The surface this antibody Fv covers on its target, a DUF1272 domain-containing protein, is mostly loops, with a short piece of strand and a few helical residues. The heavy chain lies mainly over the target's C-terminal stretch, and the light chain covers the strand and loops beside it.

Target sequence: MLQLRPNCECCNRDLPNESLDARICTFECTFCSDCAESKLNNTCPNCRGELVRRPRRPAAALARNPASTERVFNPAGCTPA

Starting antibody: VH: DVQLQESGPSLVKPSQTLSLTCSVTGDSVTSNAWSWIRKFPGNRLEYMGYVDYEGNTYYNPSLKSRISITRDTSKNQYYLDLNSVTTEDTATYYCANGRLEYWGQGTLVTVSA VL: DIVLTQSPATLSVTPGNSVSLSCRASQSVSKRLHWYQQKSHESPRLLIKFVILLESGIPSRFSGSGSGTDFTLSINSVETEDFGMYFCQQDQSSPPTFGGGTKLEIK

Modelled complex:
């Protein structure tokens, strides 16, 4: 199931399920829209694949399968691949 | 090409501060996150910390009371300071980019009286 | 901290044969498991990111597999240049951690 990670790997901004700002790659690396667009050119710095809008989990599914609370460490910051 | 080169003393006495420099060429120190990693005798690697493109730092909790990572944008360098060293801090120290994709050559630092 | 346990500690192989190196995590690291090679007197070299993604310039005889807690680095038809240490590394949880390494040596 898609992992809903709680934060931008780049700036550490919170990205709850309800946020429209979360962007992800195929490996679920998670960034806010500001970092993805202005610093990463919509390209994941970890896998070099595309960053796309993360879909929000519907409320019923979220209640059964809540978002992750584990913040993900990314020492690379916002460096383009 | 981005290249990283560690420099600093090869011998430090116990209780002193170990200070190392990483010189960055082929990229600006403000355009990436930069890490320090060390390798102990016996092949154990330990991630020490980073400074990111905005100057924010992360330190491994095992070191956070003793470690400082800083940078100098005018010299295109970043630094490691490790306070109150003991012989257990003897290791080869590496600088690397934040994603650990490219590393410096490493510098052996021995802590002994 | 997430402990990565690599086995075997030493693996002796005749060039031309194939090998598999194991890395096991103390808890799930999802897909955030990376492999490095370190030859004597050299710095670590990134081989594979995210379990399966070969870095540029890495020969196709290297491959990775696994997920969650169990991961494998495979080398088909080992060449003499492949001997050295191999480390796995995770960055799913802070701090990032490395395995203890597997030494690949000539039989």
């Amino acid at each position: 199931m898609l992992q809903l990670r709680p934060n931008c790997e780049c700036c550490n901004r919170d990205l709850p399920n309800e946020s429209l700002d979360a962007r992800i790659c195929t490996f679920e690396c998670t960034f806010c829209s500001d970092c993805a667009e202005s610093k990463l050119n919509n390209t994941c710095p970890n896998c070099r694949g595309e960053l796309v809008r993360r879909p929000r989990r519907p409320a019923a599914a979220l209640a059964r399968n809540p978002a992750s609370t584990e913040r993900v460490f990314n020492p690379a910051g916002c460096t383009p691949a | 090409d981005v290249q990283l080169q560690e420099s600093g003393p090869s011998l430090v006495k116990p209780s002193q501060t170990l200070s190392l420099t990483c010189s960055v060429t082929g990229d600006s120190v403000t355009s990436n996150a930069w890490s320090w990693i060390r390798k102990f005798p016996g092949n154990r690697l330990e991630y020490m910390g980073y400074v990111d493109y905005e100057g924010n730092t992360y330190y491994n909790p095992s070191l956070k009371s003793r470690i400082s990572i800083t940078r100098d944008t005018s010299k295109n360098q970043y630094y490691l300071d490790l306070n109150s060293v003991t012989t257990e801090d003897t290791a080869t120290y590496y600088c690397a980019n934040g994603r650990l994709e490219y590393w410096g050559q490493g510098t052996l630092v021995t802590v002994s009286a | 901290d997430i402990v990565l346990t690599q086995s075997p500690a030493t693996l002796s192989v005749t060039p031309g044969n194939s090998v598999s190196l194991s890395c096991r995590a103390s808890q799930s690291v999802s897909k955030r498991l990376h492999w490095y090679q370190q030859k004597s007197h050299e710095s670590p070299r990134l081989l594979i990111k995210f379990v399966i993604l070969l870095e540029s310039g890495i020969p196709s005889r290297f491959s990775g597999s696994g997920s969650g807690t169990d991961f494998t680095l495979s080398i088909n038809s080992v060449e003499t240049e492949d001997f050295g240490m191999y480390f796995c590394q995770q960055d799913q949880s802070s701090p990032p951690t490395f395995g203890g390494g597997t030494k690949l040596e000539i039989k």

All structures and binding outcomes here are computational estimates, and none has been measured. Numbering runs sequentially along each chain. Antibody residues are marked heavy-chain or light-chain, and the rest belong to the target. Each variant is compared with the parent, the best design so far.

## Variant 1: heavy-chain Y50M

Problem: Heavy-chain Y50, in CDR-H2, rests against target F73 and P75. Does Y50M cost us anything in predicted binding?

Solution: Yes, predicted binding falls, and the parent stays. The variant cannot be placed confidently on the target. A flexible methionine probably fits these two rings less well than a flat tyrosine does.

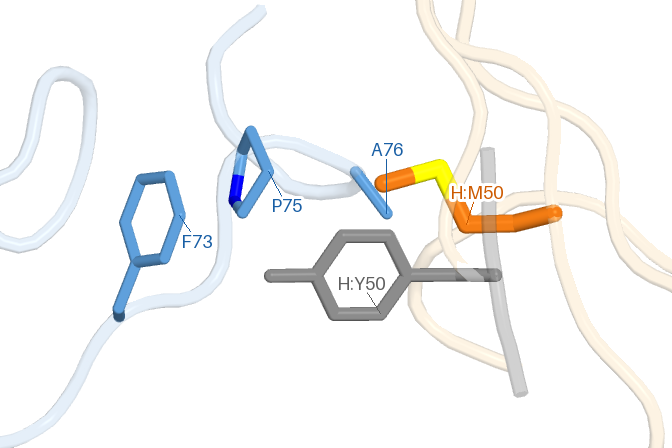
Heavy-chain Y50M near target F73, P75 and A76, with the old side chain gray, the new one orange and target residues blue. Here and below, any dashes link polar atoms that lie close in one sampled model; the text goes by what most predictions agree on, which may be fewer bonds.

## Variant 2: heavy-chain G98M

Problem: Heavy-chain G98, in CDR-H3, only grazes target P75 and A76. Would you expect G98M to loosen the antibody's hold?

Solution: Yes, the modelled hold loosens, so we keep glycine. No reliable pose emerges, but methionine may add bulk without making a compensating interaction.

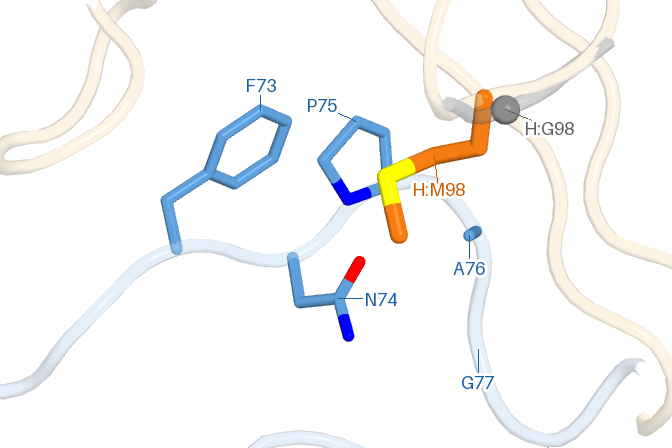
Heavy-chain G98M, laid onto the parent's pose, near target N74, P75 and A76.

## Variant 3: heavy-chain R99F

Problem: Heavy-chain R99, in CDR-H3, lies against target P45 and T79 and hydrogen-bonds to their backbones. Is R99F a good idea or a bad one for binding?

Solution: A bad idea: predicted binding drops, and arginine stays. The new contacts are uncertain, but phenylalanine's side chain cannot supply those hydrogen bonds, which likely matters.

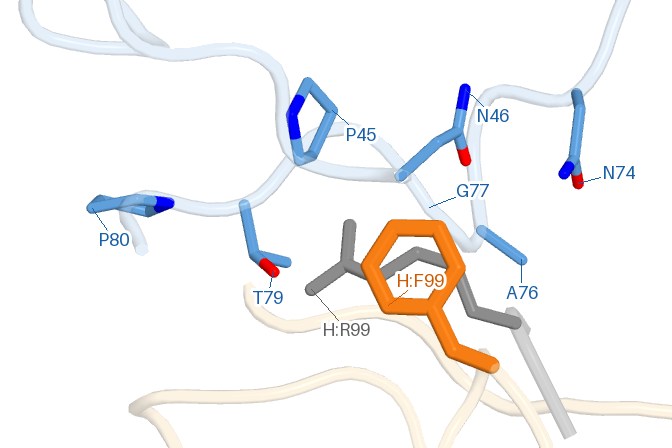
Heavy-chain R99F near target P45, N46 and T79.

## Variant 4: light-chain R32W

Problem: Light-chain R32, in CDR-L1, forms a salt bridge with target E9, touches V72 and sits near the like-charged R5. Does R32W cost us any predicted binding?

Solution: Yes, computed binding weakens, and the mutation is dropped. The complex has no dependable arrangement. Losing the bridge to E9 plausibly outweighs any relief from repulsion by R5.

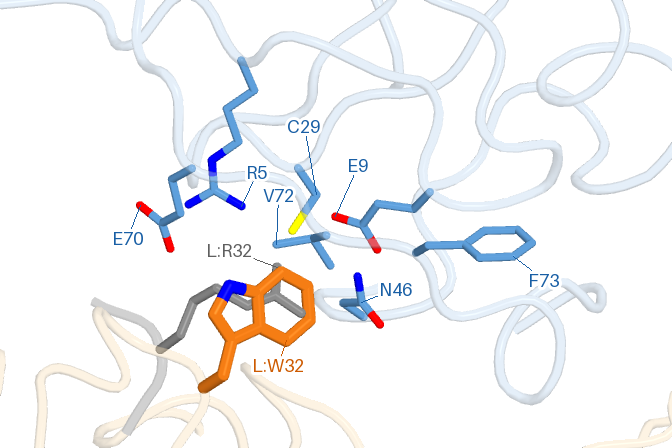
Light-chain R32W near target R5, E9 and V72.

## Variant 5: heavy-chain G98E

Problem: Heavy-chain G98 has no side chain and hardly meets target P75 and A76. Would you expect G98E to loosen the hold?

Solution: No, the predicted hold is about the same, and the parent stays. Glutamate hydrogen-bonds to target N74, but other contacts shift, and heavy-chain E54 loses its salt bridge with K39. The gains and losses may cancel.

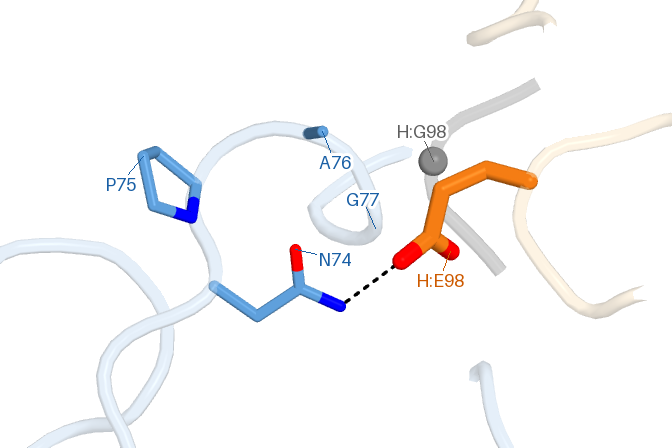
Heavy-chain G98E near target N74, P75 and A76.

## Variant 6: light-chain Q92E

Problem: Light-chain Q92, in CDR-L3, skims target residues E70 through F73. Is Q92E a good or bad idea for binding?

Solution: A good idea: predicted affinity rises sharply, and this variant becomes the parent. Glutamate forms a salt bridge with target R5. Elsewhere, heavy-chain R99 trades a hydrogen bond to P45 for one to N46, and two heavy-chain salt bridges disappear. The gain likely comes from giving R5 an oppositely charged partner with little change in shape.

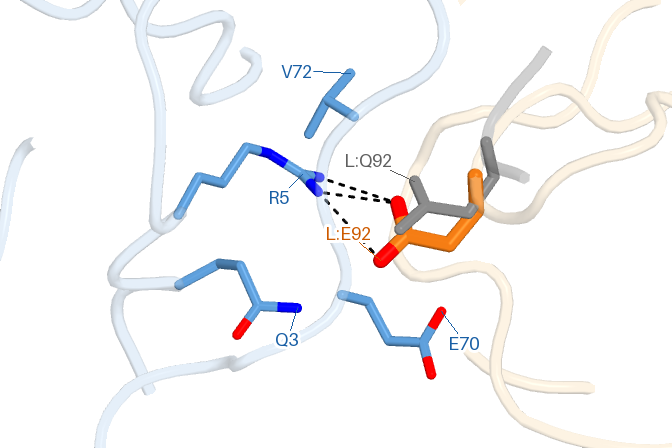
Light-chain Q92E near target Q3, R5, E70 and V72.

## Variant 7: heavy-chain Y50R

Problem: The ring of heavy-chain Y50 still meets target F73 and P75. Does Y50R cost us anything in modelled binding?

Solution: Yes, the predicted loss is large, so tyrosine stays. No trustworthy pose is found. A charged group probably suits this nonpolar patch poorly.

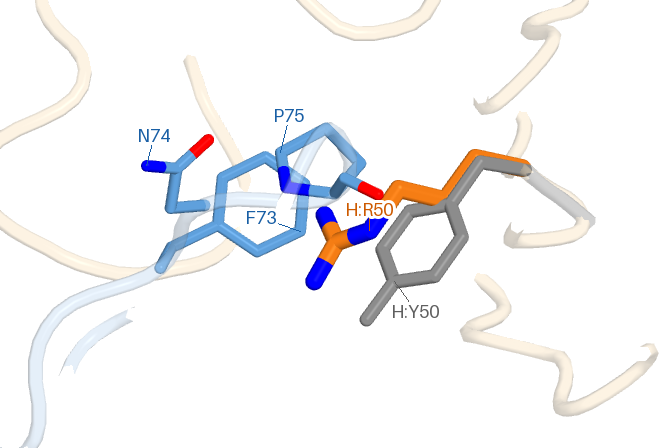
Heavy-chain Y50R, laid onto the parent's pose, near target F73, N74 and P75.

## Variant 8: light-chain I52E

Problem: Light-chain I52, in CDR-L2, leans on target F27. Would you expect I52E to loosen the hold?

Solution: No, the computed hold is essentially unchanged, and we keep the parent. Glutamate makes only glancing contact with F27, while several heavy-chain contacts rearrange. The isoleucine's packing appears to contribute little.

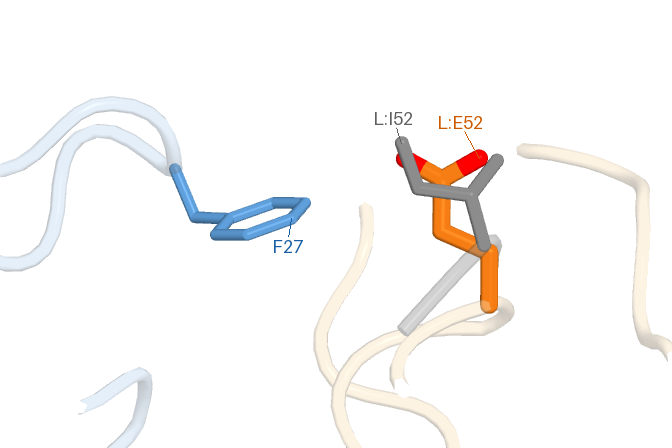
Light-chain I52E beside target F27.

## Variant 9: light-chain R32A

Problem: Light-chain R32 pairs with target E9 in this parent too. R32A: good idea or bad idea for binding?

Solution: Bad idea: predicted binding drops steeply, and arginine is kept. The variant's placement is uncertain. Both a large and a small neutral replacement fare worse, suggesting that the positive charge facing E9 is what counts.

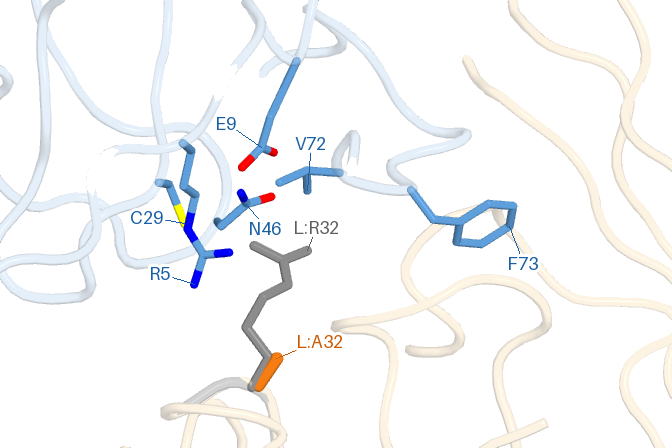
Light-chain R32A, laid onto the parent's pose, near target R5, E9 and V72.

## Variant 10: heavy-chain R99Y

Problem: Heavy-chain R99 now touches target P45 and A76 and hydrogen-bonds to N46 and the backbone of T79. Does R99Y cost us predicted binding?

Solution: Yes, modelled binding is much weaker, and the parent stays. The new contacts cannot be assigned with confidence. Tyrosine's single hydroxyl probably cannot replace arginine's flexible reach and multiple hydrogen-bond donors.

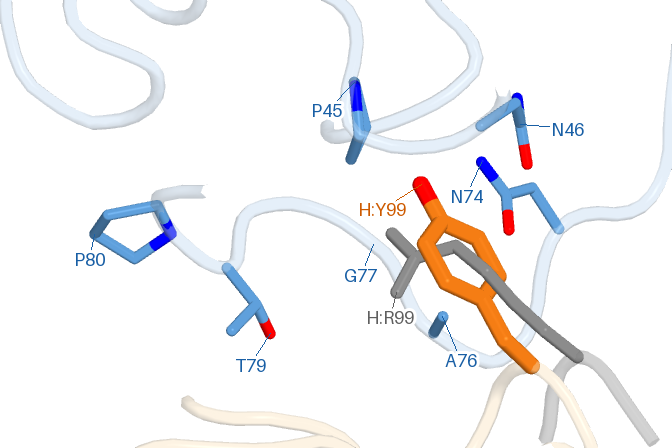
Heavy-chain R99Y near target P45, N46, A76 and T79.

## Variant 11: light-chain D91P

Problem: Light-chain D91, in CDR-L3, just brushes target F73. Would you expect D91P to loosen the hold?

Solution: No, the predicted hold stays about level, and the mutation is not carried forward. Proline also only brushes F73, although nearby light-chain contacts shift. Neither side chain seems to do much directly at the interface.

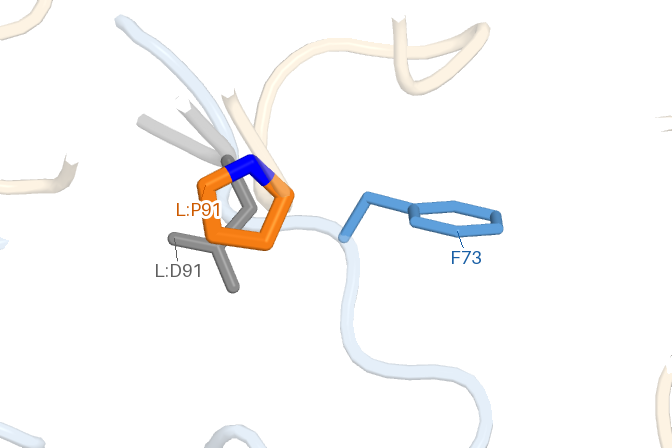
Light-chain D91P beside target F73.

## Variant 12: light-chain F50Q

Problem: Light-chain F50, in CDR-L2, sits against target F27, C29 and N46. Is F50Q a good or bad idea for binding?

Solution: A good idea: computed affinity rises, and the mutation joins light-chain Q92E in the parent. Glutamine keeps contact with F27 and N46 and adds a hydrogen bond to the backbone of C47. This partly polar spot may favor an amide, though a new hydrogen bond from heavy-chain Y53 to K39 could also contribute.

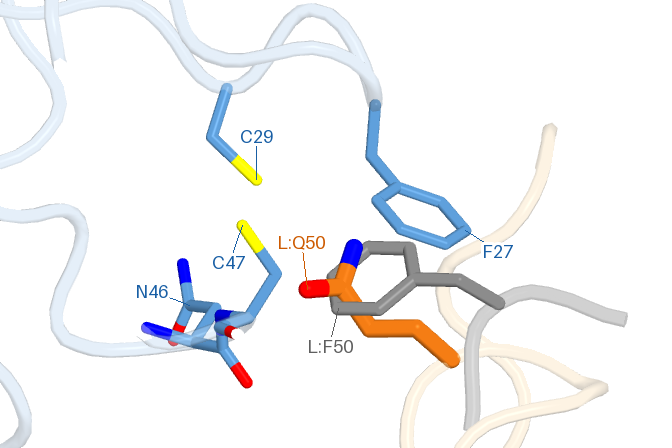
Light-chain F50Q near target F27, C29, N46 and C47.

## Variant 13: heavy-chain Y53D

Problem: Heavy-chain Y53, in CDR-H2, hydrogen-bonds to target K39 and lies against K39, C78 and T79. Does Y53D cost us anything in predicted binding?

Solution: No, it gains predicted binding and becomes the parent. Aspartate forms a salt bridge with K39 and still touches T79, while neighboring heavy-chain E54 regains its own bridge to K39. A pair of acids likely complements this lysine better than the ring does.

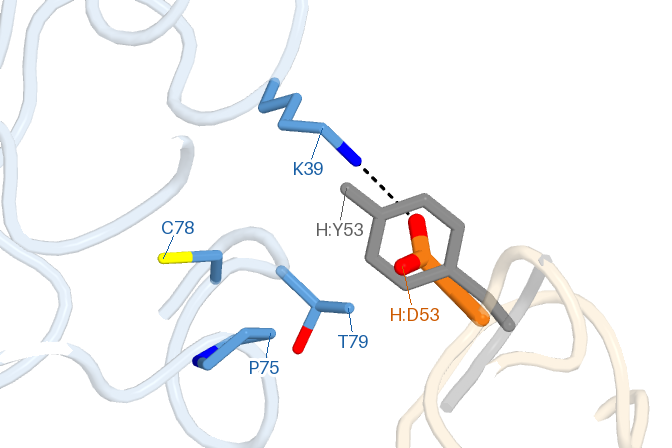
Heavy-chain Y53D near target K39, C78 and T79.

## Variant 14: heavy-chain G98R

Problem: Heavy-chain G98 now has only faint contact with target A76. Would you expect G98R to loosen the hold?

Solution: Yes, the modelled hold loosens greatly, and glycine stays. No convincing pose emerges. Since glutamate is tolerated here, there seems to be some room, but arginine may be too long or unfavorably charged beside heavy-chain R99.

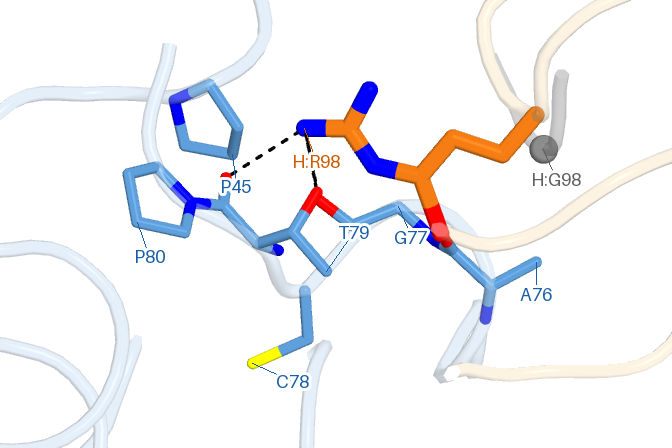
Heavy-chain G98R near target P45, A76, G77 and T79.

## Variant 15: light-chain L53H

Problem: Light-chain L53, in CDR-L2, nestles against target F27 and C47. L53H: good idea or bad idea for binding?

Solution: Bad idea: predicted binding falls sharply, so we keep leucine. Histidine touches the same two residues, so its own contacts do not explain the drop. A polar ring may suit this hydrophobic spot less well, and other light-chain residues lose polar links to Q3, E28 and N46.

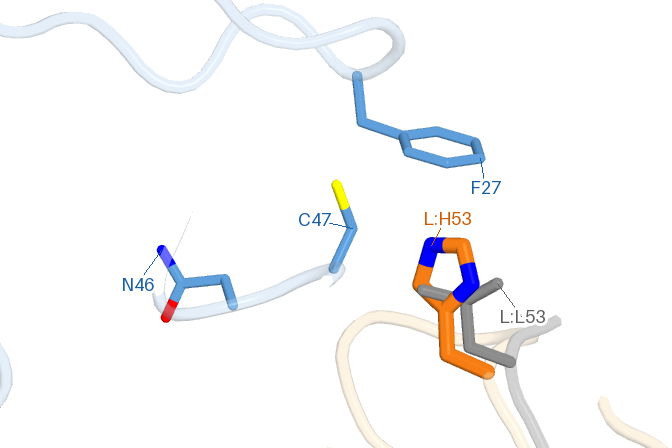
Light-chain L53H near target F27, N46 and C47.

## Variant 16: heavy-chain Y50D

Problem: Heavy-chain Y50 now covers target P75 and A76. Does Y50D cost us any predicted binding?

Solution: Yes, computed binding declines, and the parent stays. Aspartate reaches A76 but loses P75. It is probably too short and polar to cover this patch.

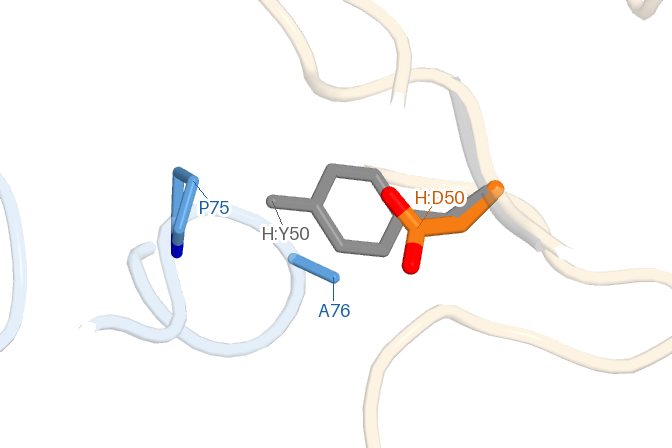
Heavy-chain Y50D near target P75 and A76.

## Variant 17: light-chain E92Q

Problem: Light-chain E92 forms a salt bridge with target R5 but also lies near the like-charged E70. Would you expect E92Q to loosen the hold?

Solution: Yes, the predicted hold loosens, and glutamate stays. Glutamine only skims E70, R71 and V72, and light-chain R32 again sits close to target R5. This reversal suggests that pairing with R5 is worth more than avoiding E70.

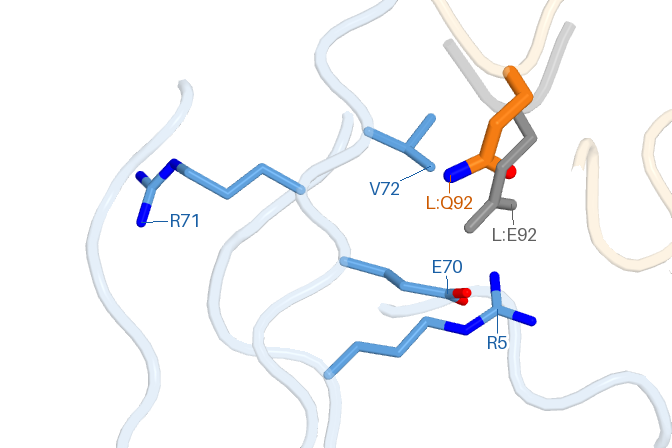
Light-chain E92Q near target R5, E70, R71 and V72.

## What this target wants

The best design carries light-chain Q92E, light-chain F50Q and heavy-chain Y53D. It is predicted to bind far better than the starting antibody, with a confidently modelled interface.

Final antibody: VH: DVQLQESGPSLVKPSQTLSLTCSVTGDSVTSNAWSWIRKFPGNRLEYMGYVDDEGNTYYNPSLKSRISITRDTSKNQYYLDLNSVTTEDTATYYCANGRLEYWGQGTLVTVSA VL: DIVLTQSPATLSVTPGNSVSLSCRASQSVSKRLHWYQQKSHESPRLLIKQVILLESGIPSRFSGSGSGTDFTLSINSVETEDFGMYFCQQDESSPPTFGGGTKLEIK

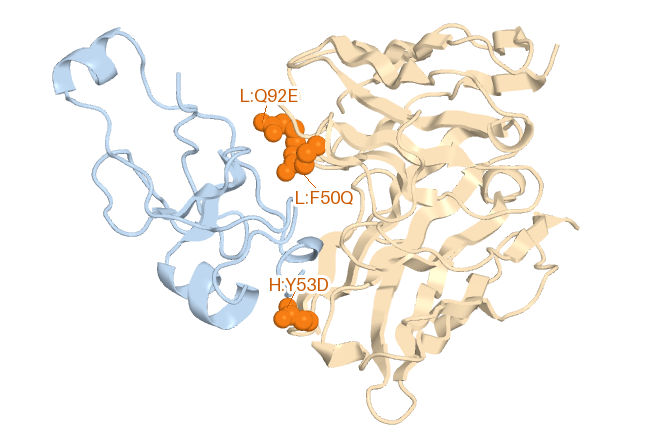
The whole final complex, with the target pale blue, the antibody pale orange and the side chains that differ from the start as orange spheres.

The predictions favor matching the target's charges: an acid at light-chain 92 for R5, acids at heavy-chain 53 and 54 for K39, and arginine at light-chain 32 for E9. They also favor arginine at heavy-chain 99, which in the final model hydrogen-bonds to the backbone of G77, T79 and P80.

For packing, they prefer tyrosine at heavy-chain 50 over P75 and A76, and leucine at light-chain 53 against F27 and C47. Glutamine is preferred to phenylalanine at light-chain 50, although its hydrogen bond to C47 is absent from the final model. Light-chain 52 and 91 each tolerate the one replacement tried.

The predictions argue against replacing either key arginine with an aromatic residue, shrinking light-chain 32 to alanine, giving up the ring at heavy-chain 50 or putting histidine at light-chain 53. At heavy-chain 98, they accept glycine or glutamate and disfavor methionine and arginine.